# Substitutions in a nanobody against a Halobacterium proteinase inhibitor

The target is the intracellular proteinase inhibitor from Halobacterium.

Target sequence: MLDASVTASVVDGDLELAFTVRNTGDEPVECSFRDGQRVDAVAERDDDSERDADEVWRYGDGRLFSMALGTETIPTGGEATFDATWHDPDPGEYRVRVWLAATDADASAETRVSVA

Starting nanobody, numbered sequentially rather than by an antibody scheme: EVQLVESGGGLVQAGESLRLSCAASGSISRDGSWGWYRQPPGKQREGVAAISTSGKTTYAESVKGRFAISKANAKNTVYLQMNSLRPEDTAVYYCKVNYRRGIYWGQGTQVTVSS

Structure prediction before any mutation:
């Protein structure tokens, strides 16, 4: 069973995301990837609207990931951390979601962040 | 659930052209970030071309000037125009989309370029 968390921080004008996946189960978890992309992430404006906010940023948007097929194994009680960066985001309040790009494992997390 | 179906592959001679298509289920072309990847025989999968949600294109250096990615949002379809094909362009070509909370891949279409 995978559990996930994400932290977001502004460093030198960029929003840096650290996505951690933890194996809380009794067996190793193998994550299979079809290219070099390990995670994807989206940001939406976090206003008071009850409507779904439009996606204002996506980590994988327009990117080419040239690394080959791969697997990542997370041992029992172990964890793995993946990074994504949103360069020079506009000031605002955001809801950020990150998820594992694996074909055979699910893990996701969400956080809120202010950008000054 | 997004399903992607590639088409347009085949056998051609060096210097000829092919156009690949990737049709998606649902209305996702406008809001998706699309890419074409290829896997040459015995080699690792590599990126070929990408088109962002805003329409910005990116190409691998080996295909710049010869290949063009485009999308037809009304048809929910992404294209790869491949001109001046070379034997080293031989590969299985895959369509990929990043959309909402998912990353989806097609099953691939074979392109073979004879010298």
């Amino acid at each position: 069973m995978l559990d996930a968390s994400v932290t977001a921080s502004v460093v030198d004008g960029d929003l840096e995301l650290a996505f951690t996946v933890r194996n809380t189960g009794d067996e190793p978890v193998e994550c299979s990837f079809r290219d070099g992309q390990r995670v994807d992430a989206v940001a939406e404006r976090d206003d008071d609207s009850e409507r779904d906010a439009d996606e204002v940023w996506r980590y994988g948007d327009g990117r080419l990931f040239s690394m080959a097929l791969g697997t990542e194994t997370i041992p029992t009680g172990g964890e793995a951390t993946f990074d994504a960066t949103w360069h020079d985001p506009d000031p605002g309040e955001y809801r950020v979601r990150v998820w594992l790009a694996a074909t055979d494992a699910d893990a996701s997390a969400e956080t809120r962040v202010s950008v000054a | 659930e997004v399903q992607l179906v590639e088409s347009g592959g085949g056998l051609v001679q060096a210097g000829e052209s092919l156009r690949l298509s990737c049709a998606a289920s649902g209305s996702i072309s406008r809001d998706g970030s699309w890419g074409w990847y290829r896997q040459p025989p015995g080699k690792q999968r590599e990126g070929v071309a990408a088109i962002s949600t805003s329409g910005k294109t990116t190409y691998a250096e080996s295909v710049k000037g010869r290949f063009a990615i485009s999308k037809a949002n009304a048809k929910n379809t992404v294209y790869l125009q491949m001109n001046s094909l070379r034997p080293e362009d031989t590969a299985v070509y895959y369509c990929k989309v990043n959309y909402r909370r998912g990353i989806y891949w097609g099953q691939g279409t074979q392109v073979t370029v004879s010298s």

All structures and binding outcomes here are computed predictions, not laboratory measurements.

## 1. N98→Y/R101→W

In the binder's CDR3, N98 rests against target R58 and hydrogen-bonds to the G60 backbone. Binder R101 makes a backbone hydrogen bond to target W99 but lies near the similarly charged R97. Given N98→Y/R101→W, the mutant is expected to surpass the starting sequence in binding, and it becomes the parent sequence.

Y98 hydrogen-bonds to target Q37 and packs against Q37, D40, R58 and G60, while W101 covers target V42, R97 and W99. Broader packing and relief of charge repulsion probably help, though neither substitution is tested alone.

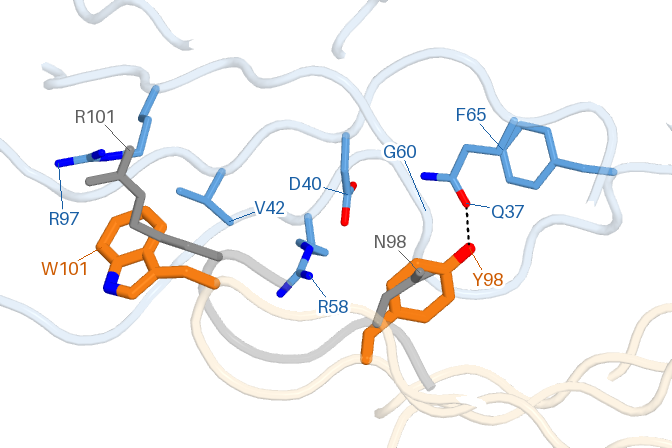
N98→Y/R101→W, with old side chains gray, new ones orange, and target residues, including Q37, D40, V42, R58 and R97, blue. The close-ups each come from a single predicted structure, whose polar contacts are dashed; the text follows the consensus of the predictions, so the two can differ.

## 2. T53→H/Y98→R

T53 in CDR2 hydrogen-bonds to target D61 through both backbone and side chain, and Y98 sits among target Q37, D40, R58 and G60. The predicted effect is to reduce binding sharply, so the parent sequence stays.

No reliable complex emerges. Arginine may be repelled by target R58, but the histidine could also be responsible.

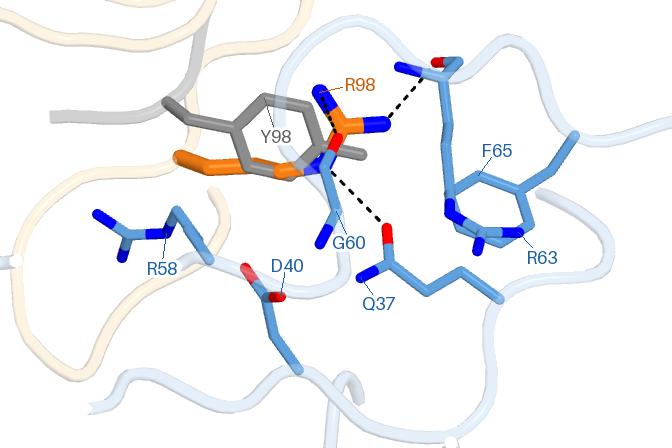
Y98→R beside target Q37, D40, R58 and G60.

## 3. S33→K/S52→A

S33 in CDR1 hydrogen-bonds to target D61, while S52 in CDR2 only grazes target D61 and G62. Modelled binding deteriorates greatly versus the parent sequence, which is retained.

K33 forms a salt bridge with target E55 and contacts R58 and D61, but binder T53 loses its side-chain hydrogen bond and packing with D61. The long lysine may disturb more than its salt bridge repays.

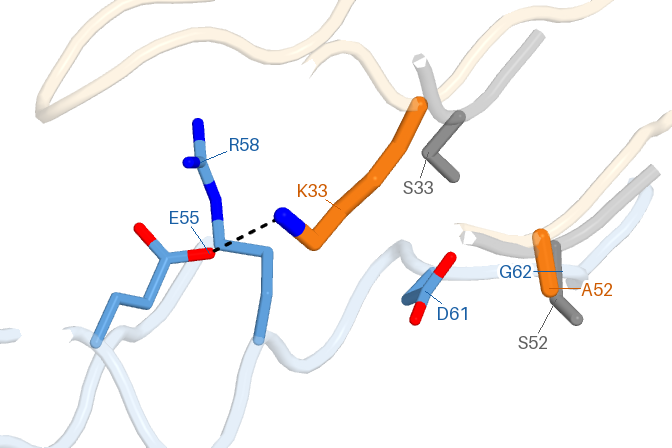
S33→K/S52→A with target E55, R58, D61 and G62.

## 4. T53→H/W101→S

Binder T53 engages target D61, and W101 lies over target V42, R97 and W99. This mutant is predicted to bind far less tightly than the parent sequence and is dropped.

Its placement on the target is uncertain. Serine would give up most of tryptophan's packing surface, although T53→H may share the blame.

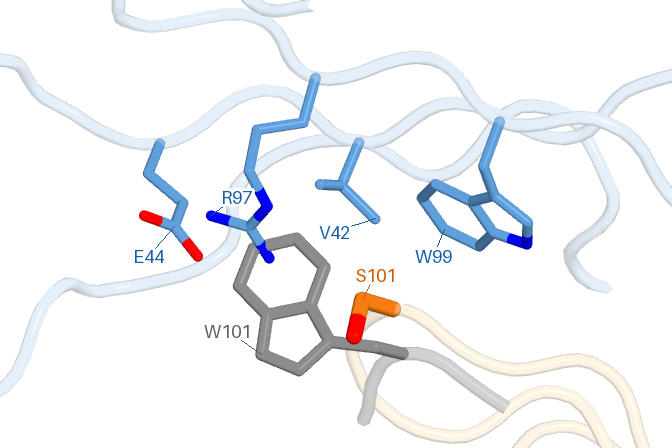
W101→S with target V42, E44, R97 and W99.

## 5. A50→I/Y99→L

A50 in CDR2 fits against target G62 and L64, whereas Y99 in CDR3 just brushes target R58. The mutant is expected to associate much less readily than the parent sequence and is set aside.

There is no dependable structure to inspect. Branched isoleucine might crowd the space that alanine fills, or Y99 might support the shape of its loop.

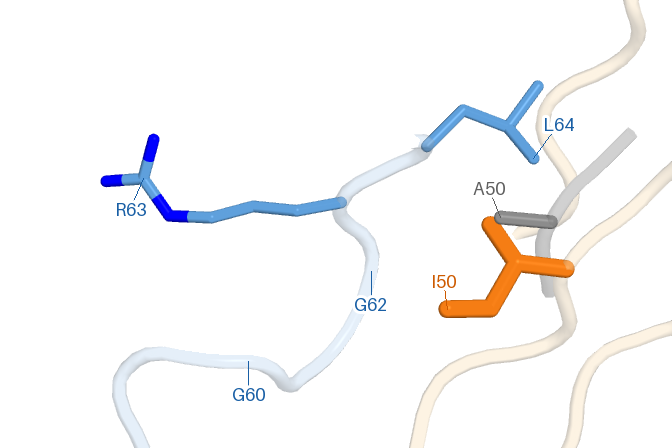
A50→I near target G60, G62, R63 and L64.

## 6. Y59→H/Y98→K

The binder's Y59, in CDR2, scarcely reaches target L64, while Y98 is hydrogen-bonded to target Q37 and packed beside R58. With Y59→H/Y98→K, the predicted grip is far worse, and the parent sequence stands.

The new contacts cannot be assigned. Both mutants with a positive residue at 98 fare poorly, suggesting a preference for a neutral side chain, but each carries a second substitution.

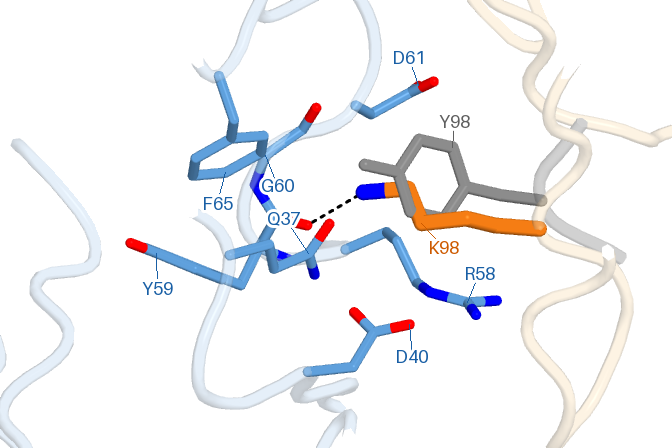
Y98→K among target Q37, D40, R58 and G60.

## 7. I103→N

I103 in CDR3 lies against target D40 and A101. Given I103→N, the mutant is expected to fall far short of the parent sequence in binding and is discarded.

Although no convincing complex is obtained, the loss belongs to this substitution alone. Asparagine is similar in size but polar, so nonpolar packing probably matters here.

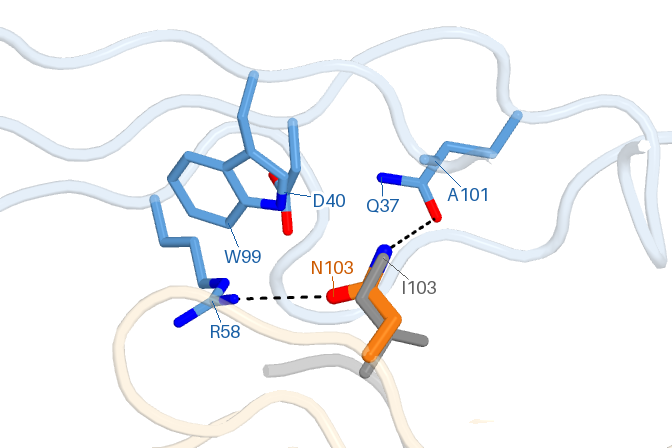
I103→N with target Q37, D40, W99 and A101.

## 8. T58→H/W101→E

The binder's T58, in CDR2, hydrogen-bonds to the target G62 backbone and touches L64. W101 covers target V42, R97 and W99. What these substitutions do to computed binding is reduce it greatly, leaving the parent sequence in place.

The binding geometry is unresolved. Glutamate might pair with target R97 but cannot replace a broad ring, and histidine may break the bond to G62.

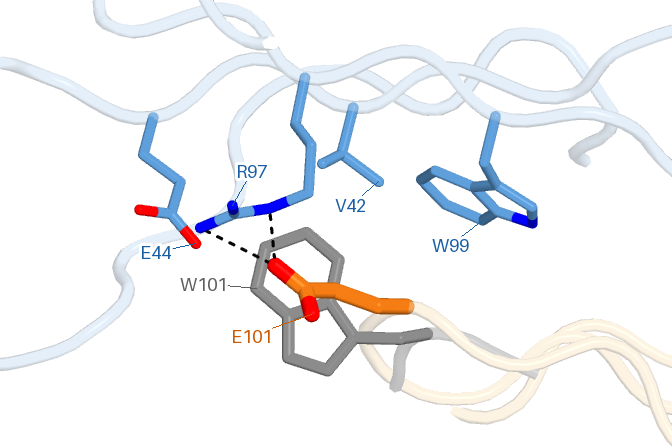
W101→E near target V42, E44, R97 and W99.

## 9. D31→N/T53→F

D31 in CDR1 has no persistent target contact, while T53 packs and hydrogen-bonds with target D61. Predicted binding improves over the parent sequence, and both substitutions are carried forward.

F53 keeps the backbone bond and packing with D61 but lacks the side-chain bond, and N31 still has no steady partner. Binder Y37 loses its hydrogen bond to target D35 and its packing with L64. These contacts do not explain the gain, which might reflect the larger ring or the removal of a negative charge against an acidic target.

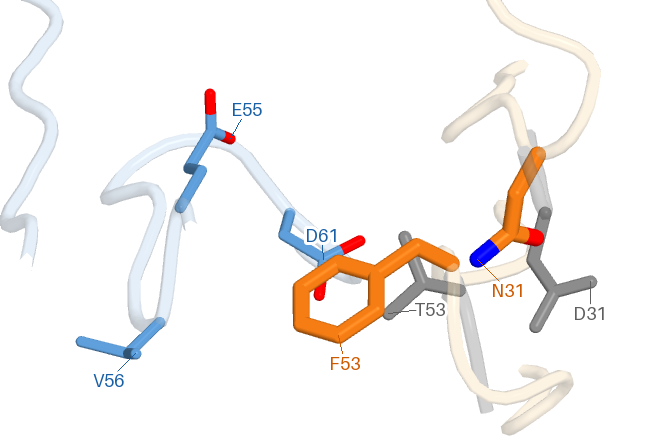
D31→N/T53→F with target E55, V56 and D61.

## 10. G32→L

G32 in CDR1 makes no lasting contact with the target. The G32→L mutant is predicted to bind more tightly than the parent sequence and replaces it.

L32 makes no lasting contact either, and binder R45 now approaches the like-charged target R34, so the contacts offer no explanation. Replacing flexible glycine may steady the loop.

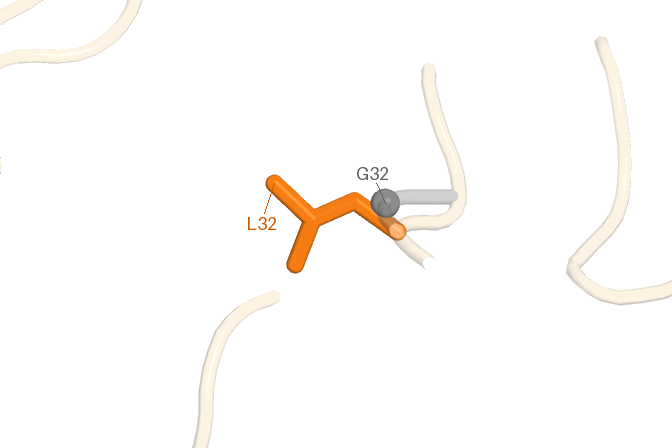
G32→L, with no target residue near enough to draw.

## 11. S52→Y/W101→Y

Binder S52 skims target D61 and G62. W101 spans target V42, R97 and W99, with a backbone hydrogen bond to W99. The mutant is expected to associate far less readily than the parent sequence, which is kept.

No trustworthy arrangement is found. Tyrosine may be too bulky at 52, an incomplete substitute for tryptophan at 101, or both.

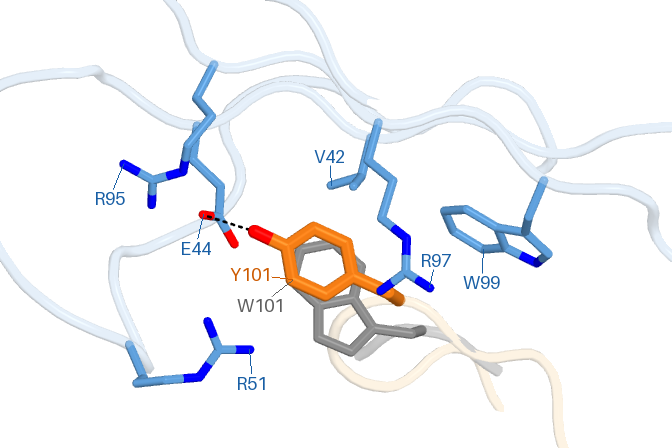
W101→Y beside target V42, E44, R97 and W99.

## 12. S52→H/W101→L

The same binder positions change: S52 at the edge of target D61 and G62, and W101 over target V42, R97 and W99. With S52→H/W101→L, the modelled grip is much worse, and the parent sequence remains.

The complex is again uncertain. Leucine is hydrophobic but lacks a flat ring, which may matter, though crowding at 52 is equally plausible.

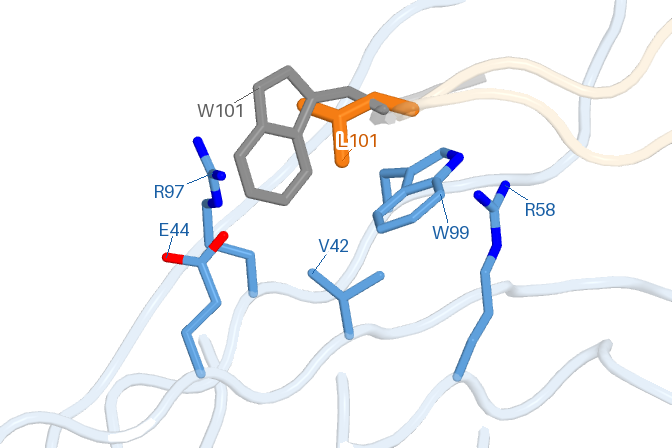
W101→L with target V42, R58, R97 and W99.

## 13. A50→Y/F53→N

Binder A50 meets target G62 and L64. In the parent sequence, F53 now rests against target E55, R58 and D61. Given A50→Y/F53→N, the mutant is expected to fall well short of that sequence in binding and is not kept.

Its contacts cannot be read reliably. Tyrosine may overfill position 50, while asparagine would offer less packing surface at 53.

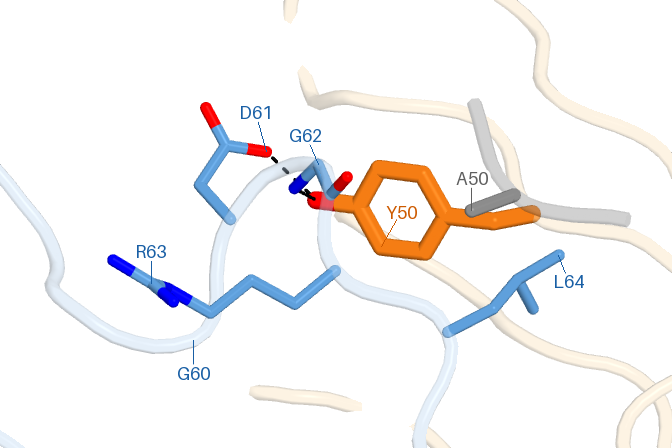
A50→Y beside target D61, G62, R63 and L64.

## 14. S33→D/Y59→F

Binder S33 hydrogen-bonds to target D61, and binder Y59 lightly touches target L64. The computed effect is a large reduction in binding, so the parent sequence is unchanged.

No well-defined complex results. Aspartate would probably repel D61, although loss of the tyrosine hydroxyl may contribute.

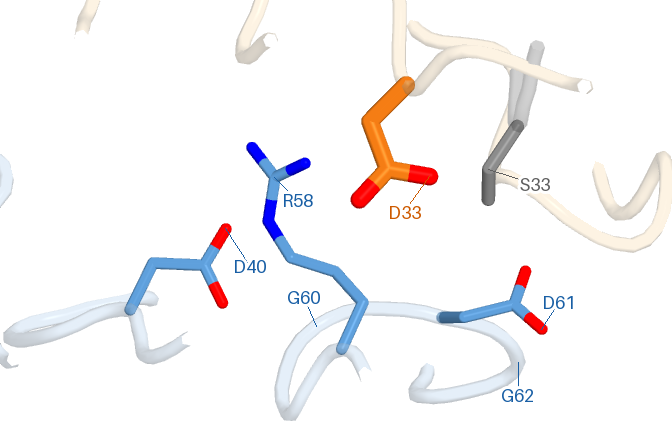
S33→D near target R58, G60, D61 and G62.

## 15. S33→H/F53→V

Binder S33 and F53 both engage target D61, and F53 also reaches target E55 and R58. Predicted binding deteriorates steeply versus the parent sequence, which is retained.

H33 still hydrogen-bonds to D61 and packs against it, but V53 keeps only the backbone bond. Binder Y98 also loses a hydrogen bond to the target G60 backbone. Lost ring packing is a plausible cause, though histidine's effect cannot be separated from it.

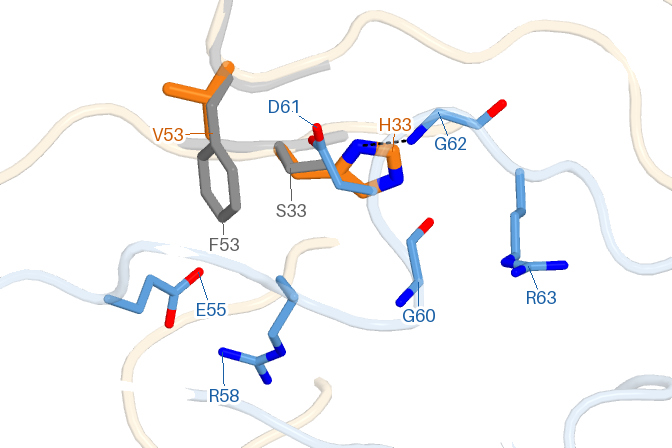
S33→H/F53→V with target E55, R58, G60 and D61.

## 16. A50→Q/R100→N

Binder A50 touches target G62 and L64. R100 in CDR3 forms a salt bridge with target D52 and a backbone hydrogen bond to R58. This mutant is predicted to bind far less tightly than the parent sequence and is dropped.

Q50 keeps the packing and bonds to the G62 backbone, while binder T58 loses its own G62 bond and its L64 contact. N100 retains only the backbone bond. Displacement of T58 and the missing salt bridge may both count.

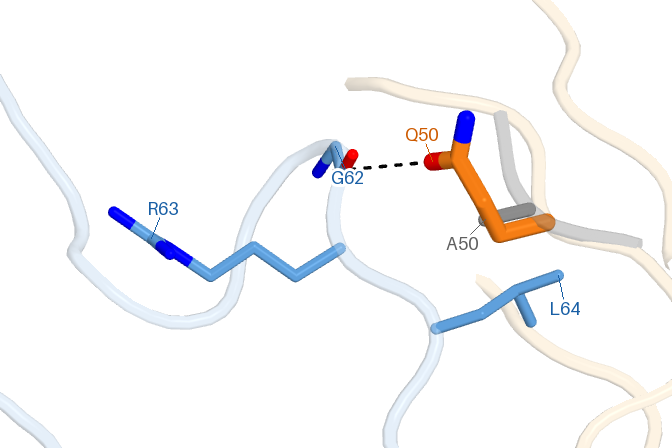
A50→Q with target G62, R63 and L64.

## The final design and what the target wants

The best design carries D31→N/G32→L/T53→F/N98→Y/R101→W. It is predicted to bind far better than the starting nanobody, with moderate confidence in the modelled interface.

Final sequence: EVQLVESGGGLVQAGESLRLSCAASGSISRNLSWGWYRQPPGKQREGVAAISFSGKTTYAESVKGRFAISKANAKNTVYLQMNSLRPEDTAVYYCKVYYRWGIYWGQGTQVTVSS

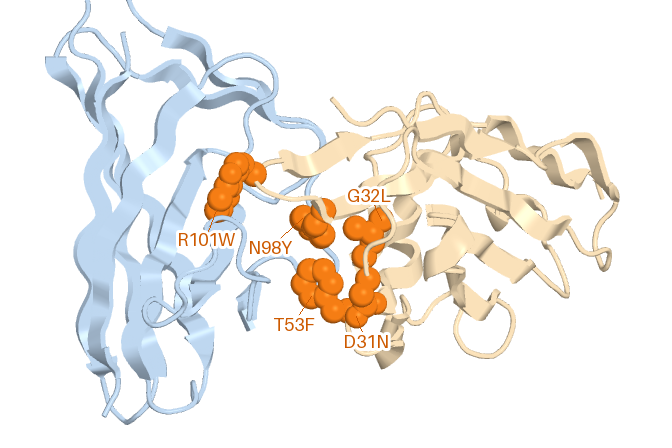
The whole final complex, with the target pale blue, the binder pale orange and side chains that differ from the start as orange spheres.

The predictions favor broad aromatic and nonpolar side chains on the binder: Y98 against target Q37, D40, R58 and G60; W101 over target V42, R97 and W99; F53 beside target E55, R58 and D61; and I103 against target D40 and A101. They also favor leucine over glycine at binder position 32, despite its lack of steady contact.

Along the target loop from D61 to L64, the favored binder keeps small residues: S33, A50, S52 and T58. Its K96 and R100 form salt bridges with target D35 and D52, respectively. Framework residues Y37, R45 and W105 add further contacts, though they and K96 are untested.

The predictions disfavor greater bulk at binder positions 33, 50, 52 and 58, charge at 33, positive charge at 98, smaller replacements for F53 or W101, and asparagine at 103. Only G32→L and I103→N are tested singly, so the other preferences are inferences from paired substitutions.